A binder for this site on an archaeal DUF4065 domain-containing protein has a mixed chemical problem to solve. The surface is largely helical, with leucines and alanines lying among glutamates, arginines and polar amides. Covering the nonpolar side chains is generally favorable, but any charge buried along with them needs a partner to replace the water it loses.

Target sequence: MEDNARDYIIDSGMKLLGQQTLANEKGRRSFQSLCFLMQCMAGEHNYKFDWRNSRPYSETLEDEMSEKLAAALRGYPTTKNKDFLQIISGLEEGTLNAHELLDISASYEFVKRAIVLEGRRAIEFITEHPDKKSLVDRLCPNEDYMQIDSKLGQLSHDMQELIRLNLG

Starting binder, a 119-residue nanobody: EVQLVESGGGLVQPGGSLRLSCAASGRTSSIFAMGWFRQAPGQEREFVALIFLNNGYTDYSDSAKGRFTISRDNAKNTVYLQMNSLKPEDTGVYFCAAWAVGPRFKQYWGQGTQVTVSS

Backbone model:
């Protein structure tokens, strides 16, 4: 795929989350999650994502985010503020914040698409990681693996739809 | 609300080296990047180098690449510019810059330190 496809993904992420999210680690993690989801939605493989620290991560994307931020600091115009994070917060009852919702959504999709686990096995893999177990326990208190899988599936779908609507 | 104090400038012969320092004080917790610009007489201020304080990413102007190295000491809220193989065209006032998080990036400047490269 051409460099234009990678530029589209990263420029879209900057449009949705704002350049200032690139200034800290939480923001960059959310940026990684968002770009992974956008790549999945486009059916593209422009960035190679691995499972790192319990989430999808691309070193190439991380480097390009730094390049884009550095260019902005040299004199390019600032992007819009973080309206999309506020919109994401509306996807559920408010037990998870927007960063956590992006994180669990991207993680679920990676486990299903790249690790190729389904149902109970997917949830077991995700909840092996303490940070992810904490998110799942808060989002799905007292629910069995089938209910958790259904809820994460719906959340991931709703997240992807919300991304599509706010780019278009 | 952020103060930047440069040091390390001076007179040096061509081929020589200098190390500039910039210490940040005040509301430094919002600073995510620091860097250096320089200005020769009659010229516009030009970018030299920057560094992100969180991950250490560095960026250099074409004229600085290979000769200058920017580095950080987060414990001291200080960045350094090691300048090697200095040339007369490197002569100018070197300004420290810092960028802080906000609705828009807020930029702060130091007072500048003179670097003169002459025989």
């Amino acid at each position: 795929m051409e460099d234009n496809a990678r530029d589209y993904i990263i420029d879209s992420g900057m449009k949705l989350l704002g350049q200032q999210t690139l200034a800290n680690e939480k923001g960059r993690r959310s940026f990684q999650s968002l770009c992974f989801l956008m790549q999945c939605m486009a059916g593209e493989h422009n960035y190679k994502f691995d499972w790192r620290n319990s989430r999808p991560y691309s070193e190439t994307l991380e480097d390009e985010m730094s390049e884009k931020l550095a260019a902005a600091l040299r004199g390019y115009p600032t992007t819009k503020n973080k309206d999309f994070l506020q919109i994401i917060s509306g996807l559920e009852e408010g037990t998870l914040n927007a960063h956590e919702l992006l994180d669990i959504s991207a993680s679920y999709e990676f486990v299903k698409r790249a690790i190729v686990l389904e149902g109970r096995r997917a949830i077991e893999f995700i909840t092996e990681h303490p940070d992810k177990k904490s998110l799942v326990d808060r989002l799905c208190p007292n629910e069995d693996y089938m209910q958790i899988d259904s809820k994460l599936g719906q959340l991931s779908h709703d997240m992807q739809e919300l991304i599509r609507l706010n780019l278009g | 609300e952020v103060q930047l104090v440069e040091s390390g400038g001076g007179l040096v012969q061509p081929g020589g080296s200098l190390r500039l320092s910039c210490a940040a004080s005040g509301r430094t917790s919002s600073i995510f990047a620091m860097g250096w610009f320089r200005q020769a007489p009659g010229q516009e201020r030009e970018f030299v180098a920057l560094i992100f304080l969180n991950n250490g990413y560095t960026d250099y102007s074409d004229s600085a690449k290979g000769r200058f190295t920017i580095s950080r000491d987060n414990a001291k809220n200080t960045v350094y510019l090691q300048m090697n193989s200095l040339k007369p065209e490197d002569t100018g006032v070197y300004f420290c810059a810092a960028w802080a998080v906000g609705p828009r990036f807020k930029q702060y400047w130091g007072q500048g330190t003179q670097v003169t490269v002459s025989s």

Numbering runs sequentially along each chain and follows no antibody scheme. All structures and binding outcomes here are computed, not measured.

At the start, the binder's Phe32, Leu50, Phe52, Trp99 and Phe105 gather around target Leu69, Ala70 and Leu73, while its Asp59 forms a salt bridge with target Arg74. Each variant is made from, and compared with, the best design so far, which I call the parent.

## Positions 55 and 107

In silico, changing asparagine 55 to arginine and glutamine 107 to arginine improves affinity over the parent. In CDR2, Asn55 only grazes target Arg28 and Ser66, whereas Arg55 forms salt bridges with target Glu25 and Glu62. These plausibly outweigh the nearby positive charge of Arg28. Position 107, in CDR3, has no stable contact before or after, so Arg55 is the likelier contributor, though neither change is tested alone. Both carry forward.

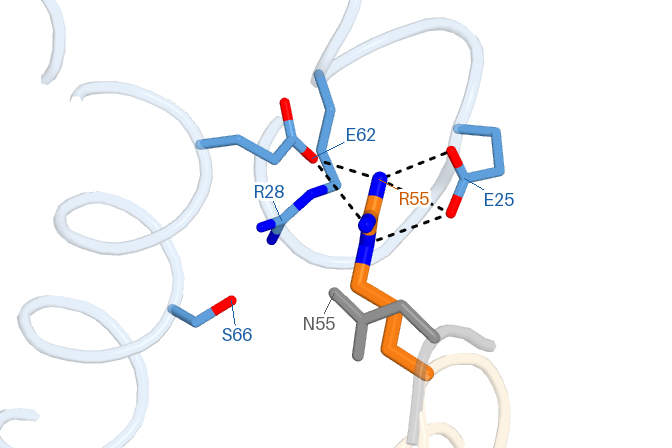
Asparagine 55 to arginine near target Glu25, Arg28, Glu62 and Ser66, with the old side chain gray, the new one orange and target residues blue. The close-ups each come from a single predicted structure, whose polar contacts are dashed; the description keeps to bonds found in a majority of the models.

## Positions 50 and 99

With leucine 50 to phenylalanine and tryptophan 99 to phenylalanine, predicted affinity is sharply down. In the parent, Leu50 in CDR2 rests on target Ala70, and Trp99 in CDR3 on target Leu73. The variant cannot be placed reliably, so its contacts are unknown. Enlarging one side chain while shrinking the other may spoil the fit against the helix. The parent stays.

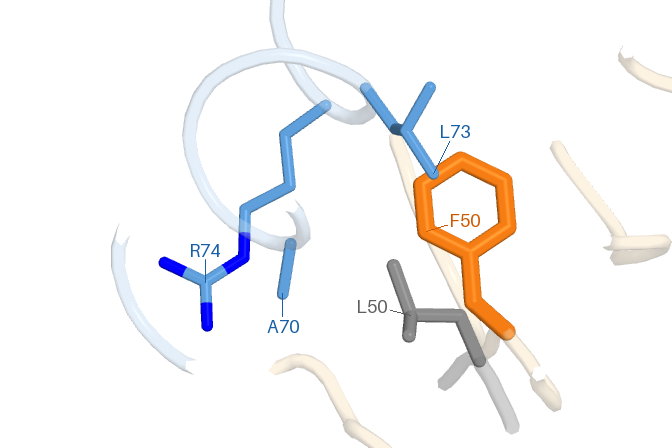
Leucine 50 to phenylalanine, with target Ala70, Leu73 and Arg74.

## Position 52

Once phenylalanine 52 is changed to tryptophan, affinity is expected to be far lower. Phe52, in CDR2, lies against target Ser66, Leu69 and Ala70, and the tryptophan variant yields no trustworthy binding arrangement. Since both residues are aromatic, I suspect the larger ring system lacks room. The change is dropped.

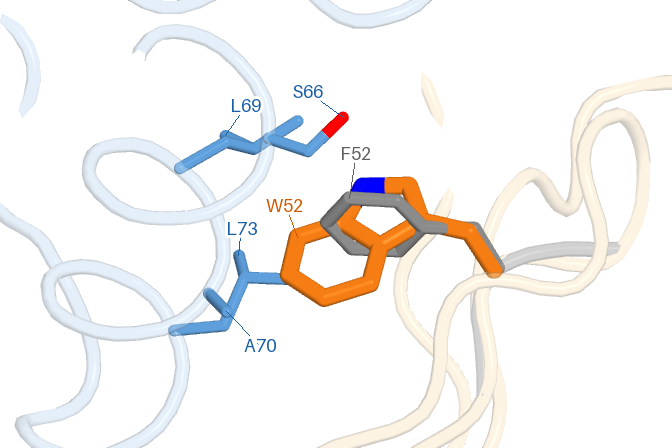
Phenylalanine 52 to tryptophan, laid onto the parent's pose, with target Ser66, Leu69, Ala70 and Leu73.

## Position 105

In the modelled complex, phenylalanine 105 to isoleucine is an affinity-enhancing change. This CDR3 residue keeps its contacts with target Gln19, Gln20 and Leu73 but gives up Leu69, while binder Leu50 picks up target Leu73. A compact, branched hydrophobe may let the surrounding side chains settle better, even though it touches less itself. Ile105 joins the parent.

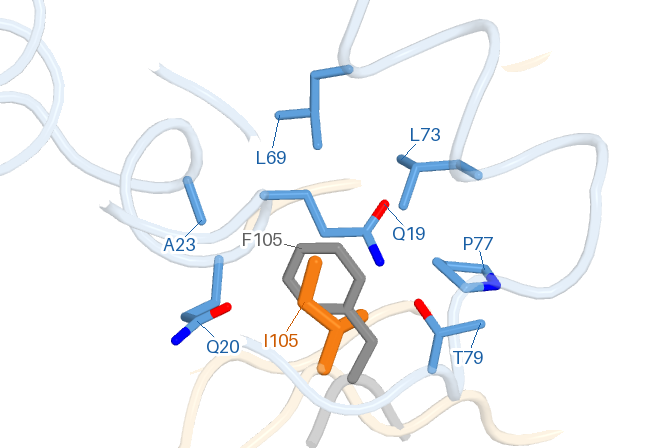
Phenylalanine 105 to isoleucine, with target residues including Gln19, Gln20, Leu69 and Leu73.

## Positions 50 and 52

The form carrying leucine 50 to proline and phenylalanine 52 to isoleucine is predicted to grip the target much less tightly. Pro50 loses target Leu73 and hardly reaches Ala70, while Ile52 keeps target Leu69 and Ala70 but loses Ser66. Binder Arg55 also trades target Glu25 and Glu62 for Glu59 and Asp63. That suggests a displaced CDR2, perhaps because proline restricts the backbone. Neither change is kept.

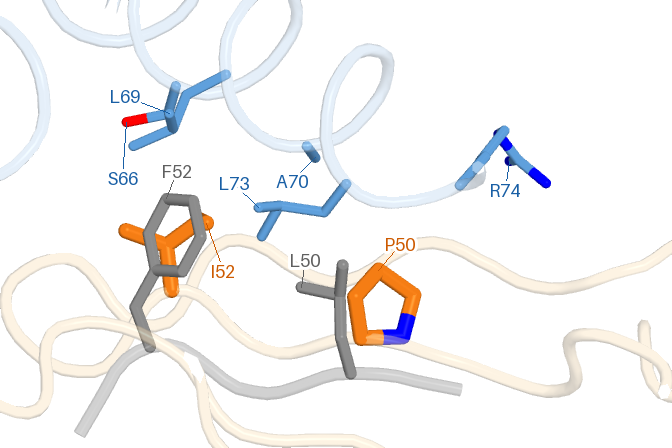
Leucine 50 to proline and phenylalanine 52 to isoleucine, with target Ser66, Leu69, Ala70 and Leu73.

## Positions 52 and 104

Put simply, phenylalanine 52 to leucine with arginine 104 to glycine is predicted to make the binder stick more tightly. Leu52 still covers target Ser66 and Leu69, though no longer Ala70. In CDR3, Arg104 only skims target Thr79 and Lys80, and Gly104 only skims Gln20. Leucine may fit the helix more easily, or removing a positive charge near Lys80 may help; the contacts do not settle it. Both changes carry forward.

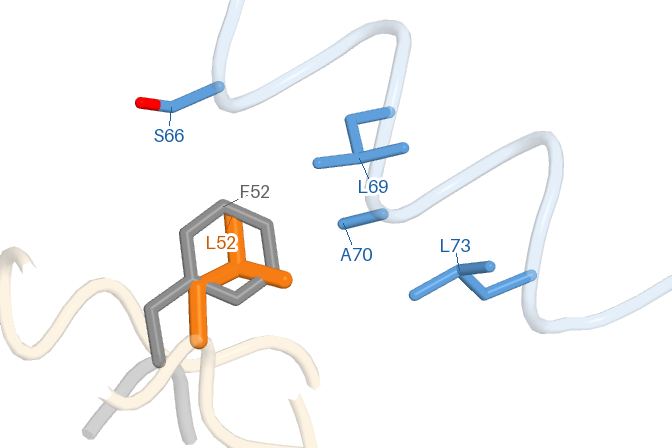
Phenylalanine 52 to leucine, with target Ser66, Leu69, Ala70 and Leu73.

## Positions 54 and 104

Changing asparagine 54 to valine and glycine 104 to serine improves computed affinity over the parent. Asn54, in CDR2, just brushes target Ala23 and Asn24, but Val54 nestles against both, plus Glu25 and Arg28, presumably using their nonpolar portions. Ser104 remains peripheral. Hydrogen bonds also appear from binder Arg55 to target Tyr57 and from the binder's Gly102 backbone to target Gln20. Either change could contribute, and both enter the parent.

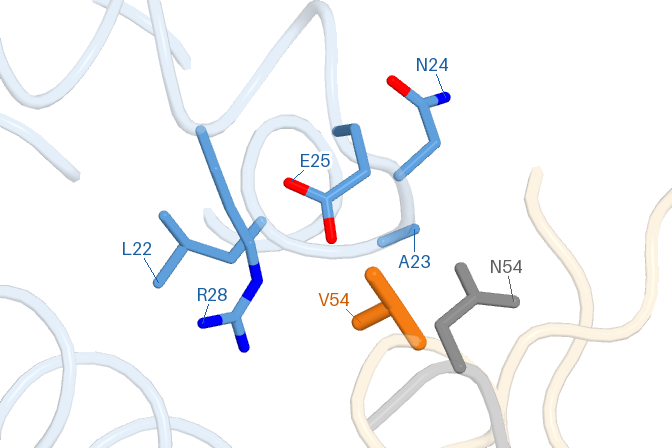
Asparagine 54 to valine, with target Leu22, Ala23, Asn24, Glu25 and Arg28.

## Positions 102 and 107

For glycine 102 to arginine with arginine 107 to serine, the affinity prediction points down. In the parent, the Gly102 backbone bonds to target Gln20, and Arg107 now lies against target Tyr76. Neither replacement holds a lasting contact. Glycine may allow a loop shape that arginine disfavors, and serine is probably too short to reach the tyrosine. The parent is retained.

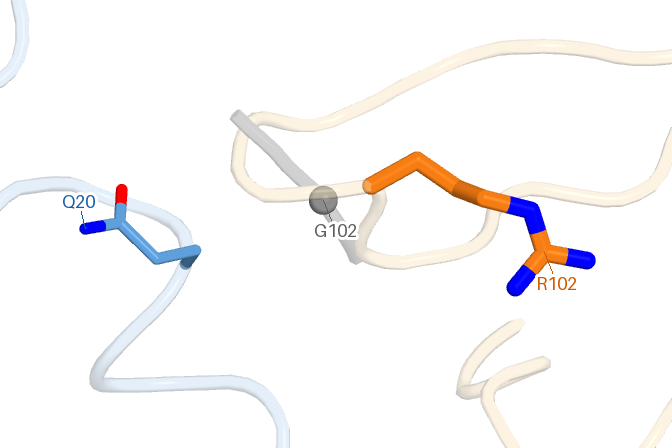
Glycine 102 to arginine, with target Gln20.

## Positions 101 and 107

Once valine 101 to tryptophan and arginine 107 to leucine are in the sequence, predicted affinity is far lower. Both CDR3 positions keep their target partners, Gln20 and Tyr76 respectively, and binder Arg55 loses its hydrogen bond to target Tyr57. These contacts do not explain so large a drop. Both changes are discarded.

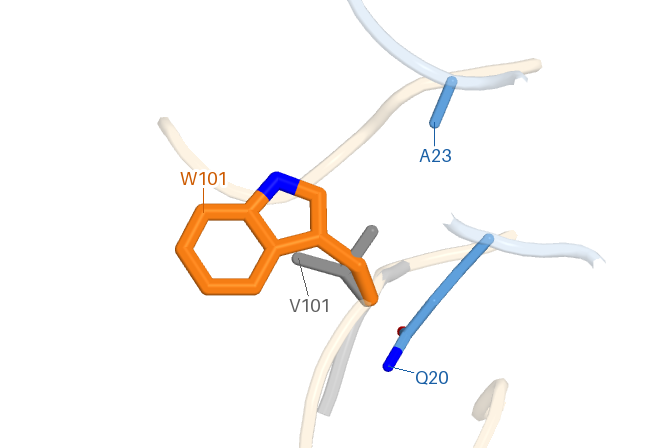
Valine 101 to tryptophan, with target Gln20 and Ala23.

## Proline at position 107

For the computed complex, arginine 107 to proline is an affinity-reducing change. Pro107 still meets target Tyr76, and binder Phe37 and Trp109 join it there, but binder Val101 and Ile105 both lose target Gln20. Proline may reshape CDR3 so that the new contacts come at the cost of more useful ones. Arg107 stays.

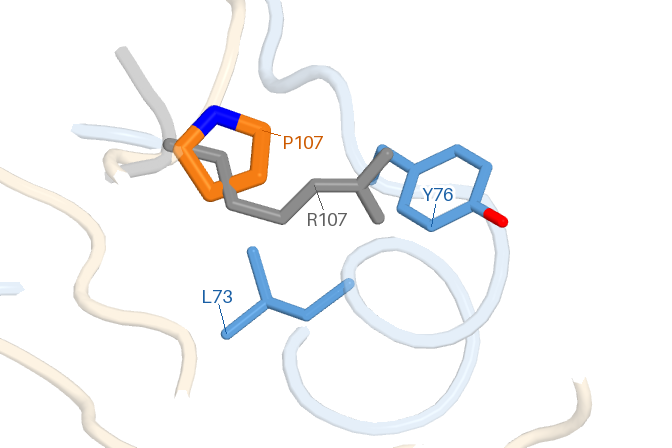
Arginine 107 to proline, with target Leu73 and Tyr76.

## Positions 52 and 105

The form with leucine 52 to lysine and isoleucine 105 to phenylalanine is expected to grip far less tightly. The parent's Leu52 touches target Ser66 and Leu69, and its Ile105 touches Gln20, Leu73 and Pro77, but the variant has no dependable placement. Lysine would bring a charge against a nonpolar patch, and phenylalanine reverses an earlier gain, so both may hurt. Neither is adopted.

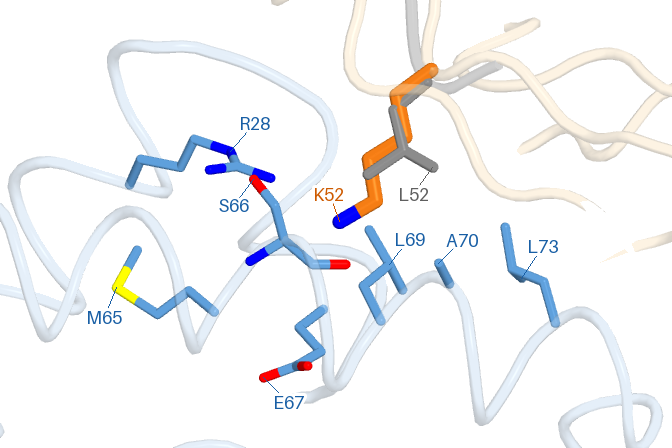
Leucine 52 to lysine, laid onto the parent's pose, with target residues including Ser66, Leu69 and Ala70.

## Position 57

In short, changing the binder's tyrosine 57 to tryptophan is predicted to leave it sticking about as before. This CDR2 residue keeps target Ser66 and Glu67 while exchanging Ala70 for Asp63. The position seems to have room for either aromatic ring. With no clear gain, tyrosine remains.

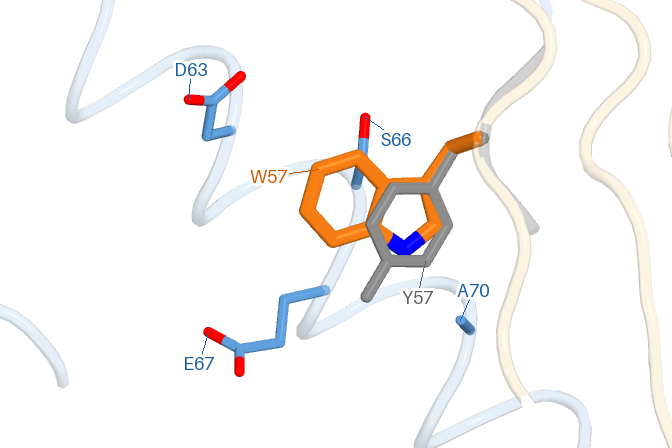
Binder tyrosine 57 to tryptophan, with target Asp63, Ser66, Glu67 and Ala70.

## Positions 32 and 33

In silico, phenylalanine 32 to leucine with alanine 33 to phenylalanine brings a steep decline in affinity. In the parent's CDR1, Phe32 spans target Ala23, Leu69 and Leu73, while Ala33 scarcely reaches Leu73. No convincing complex emerges for the variant. Leucine may be too small to bridge that patch, and a ring at position 33 may crowd its neighbors. The parent stands.

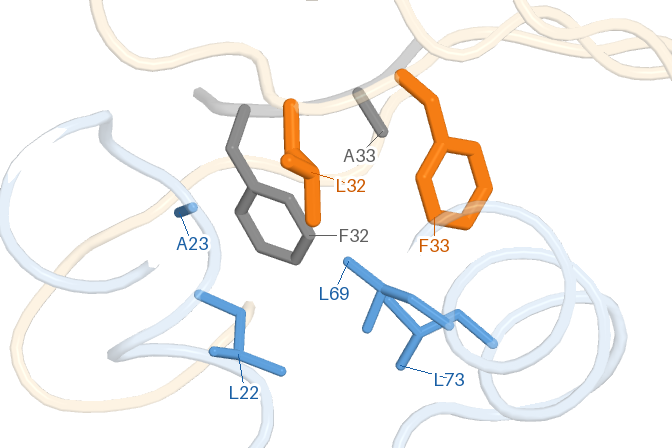
Phenylalanine 32 to leucine and alanine 33 to phenylalanine, with target Leu22, Ala23, Leu69 and Leu73.

## Positions 54 and 59

With valine 54 to methionine and aspartate 59 to tyrosine, predicted affinity goes down. Met54 keeps valine's other contacts but misses target Ala23. Tyr59, also in CDR2, lies against target Glu67 and Ala70 but cannot replace the salt bridge to Arg74. Losing that charge pair is a plausible cost, although the bond from binder Gly102 to target Gln20 disappears too. Neither change carries forward.

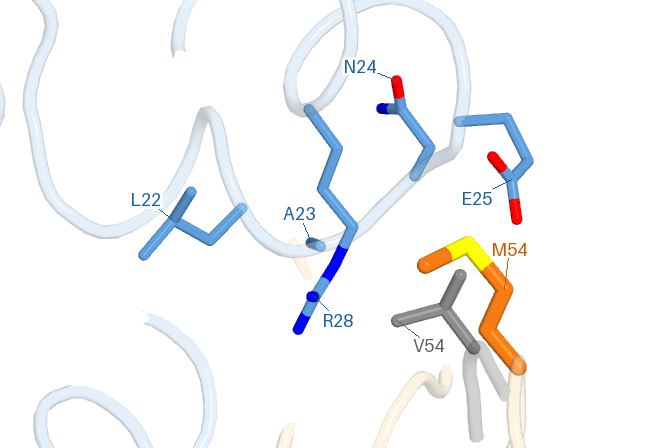
Valine 54 to methionine, with target Leu22, Ala23, Asn24, Glu25 and Arg28.

## Positions 55 and 100

Once arginine 55 to isoleucine and alanine 100 to isoleucine are in place, modelled affinity is lower. Ile55 touches target Arg28 but gives up the salt bridges to Glu25 and Glu62 and the hydrogen bond to target Tyr57. Position 100, in CDR3, has no persistent contact in either form. The result fits a preference for positive charge at 55, without excluding an indirect effect from Ile100. The parent is unchanged.

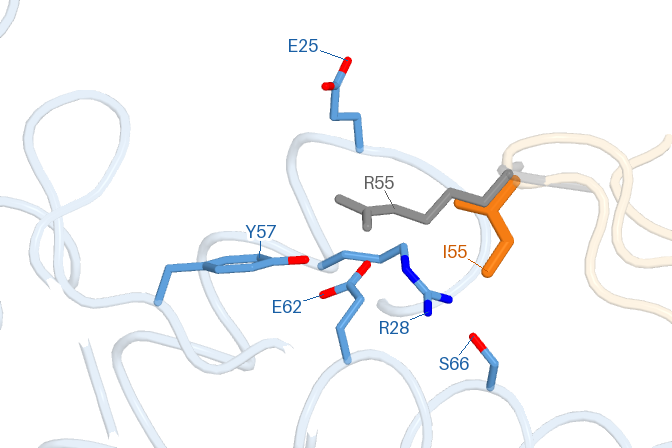
Arginine 55 to isoleucine, with target Glu25, Arg28, Tyr57, Glu62 and Ser66.

## Tryptophan at position 107

In the modelled complex, arginine 107 to tryptophan is a strongly affinity-reducing change. Trp107 keeps target Tyr76, leans on Leu73 and hydrogen bonds to that leucine's backbone. However, binder Phe32 loses target Leu69 and Leu73, and binder Val101 loses target Gln20. The large ring seems to win local contacts by shifting the binder off its central patch, so it is worth checking the whole interface after any change. Arg107 is kept.

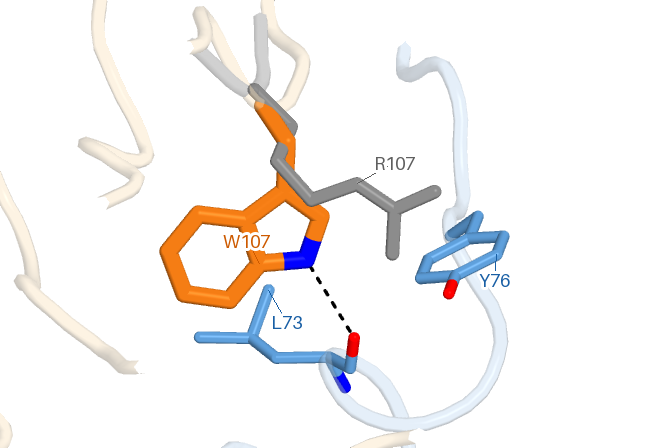
Arginine 107 to tryptophan, with target Leu73 and Tyr76.

## Positions 52 and 59

The form with leucine 52 to glycine and aspartate 59 to phenylalanine is predicted to hold the target much less tightly. Its position on the target is too uncertain to read contacts from. Glycine removes the side chain covering target Ser66 and Leu69, and phenylalanine removes the charge paired with target Arg74, so either loss could be responsible. Both changes are dropped.

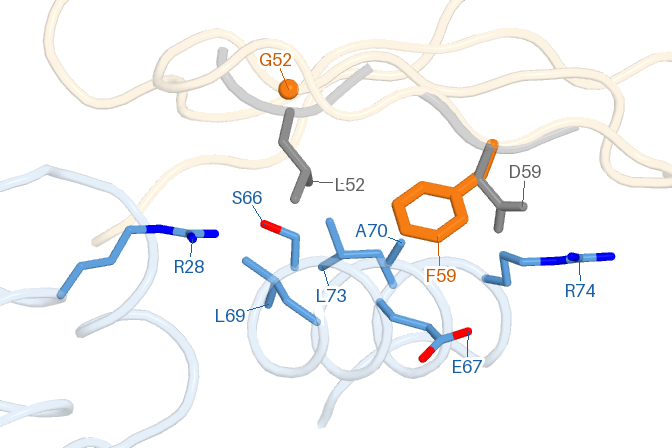
Leucine 52 to glycine and aspartate 59 to phenylalanine, laid onto the parent's pose, with target residues including Ser66, Leu69, Ala70 and Arg74.

## The resulting design and the target's preferences

The best design overall is the parent formed when Val54 and Ser104 arrive. It differs from the start by Leu52, Val54, Arg55, Ser104, Ile105 and Arg107, and it is predicted to bind far better, with a confidently modelled interface.

Final sequence: EVQLVESGGGLVQPGGSLRLSCAASGRTSSIFAMGWFRQAPGQEREFVALILLVRGYTDYSDSAKGRFTISRDNAKNTVYLQMNSLKPEDTGVYFCAAWAVGPSIKRYWGQGTQVTVSS

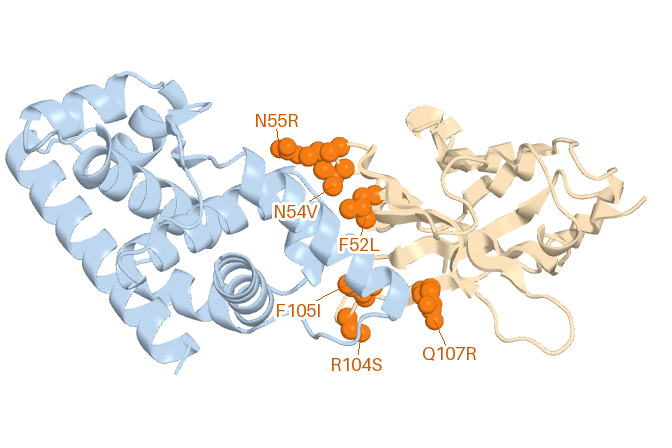
The whole final complex, with the target pale blue, the binder pale orange and the side chains that differ from the start as orange spheres.

The predictions favor a closely fitted hydrophobic center over target Leu69, Ala70 and Leu73. The binder supplies it with aromatic Phe32 and Trp99 and medium-sized aliphatic Leu50, Leu52 and Ile105, while compact Val54 extends the packing toward target Ala23. Around that center they favor complementary charges, with binder Arg55 meeting target Glu25 and Glu62, and binder Asp59 meeting target Arg74. In CDR3, the preferred arrangement holds Val101, Gly102 and Ile105 against target Gln20, and Arg107 against target Tyr76. Binder position 57 accepts tyrosine or tryptophan.

The clearest things to avoid, because single changes isolate them, are tryptophan at binder position 52, phenylalanine in place of isoleucine at 105, and proline or tryptophan at 107. Paired changes also argue, less directly, against lysine or glycine at 52, proline or phenylalanine at 50, extra bulk at 33, 101 or 102, and removing the charges at 55 and 59. Above all, the predictions favor preserving the central fit over adding contacts at its edge.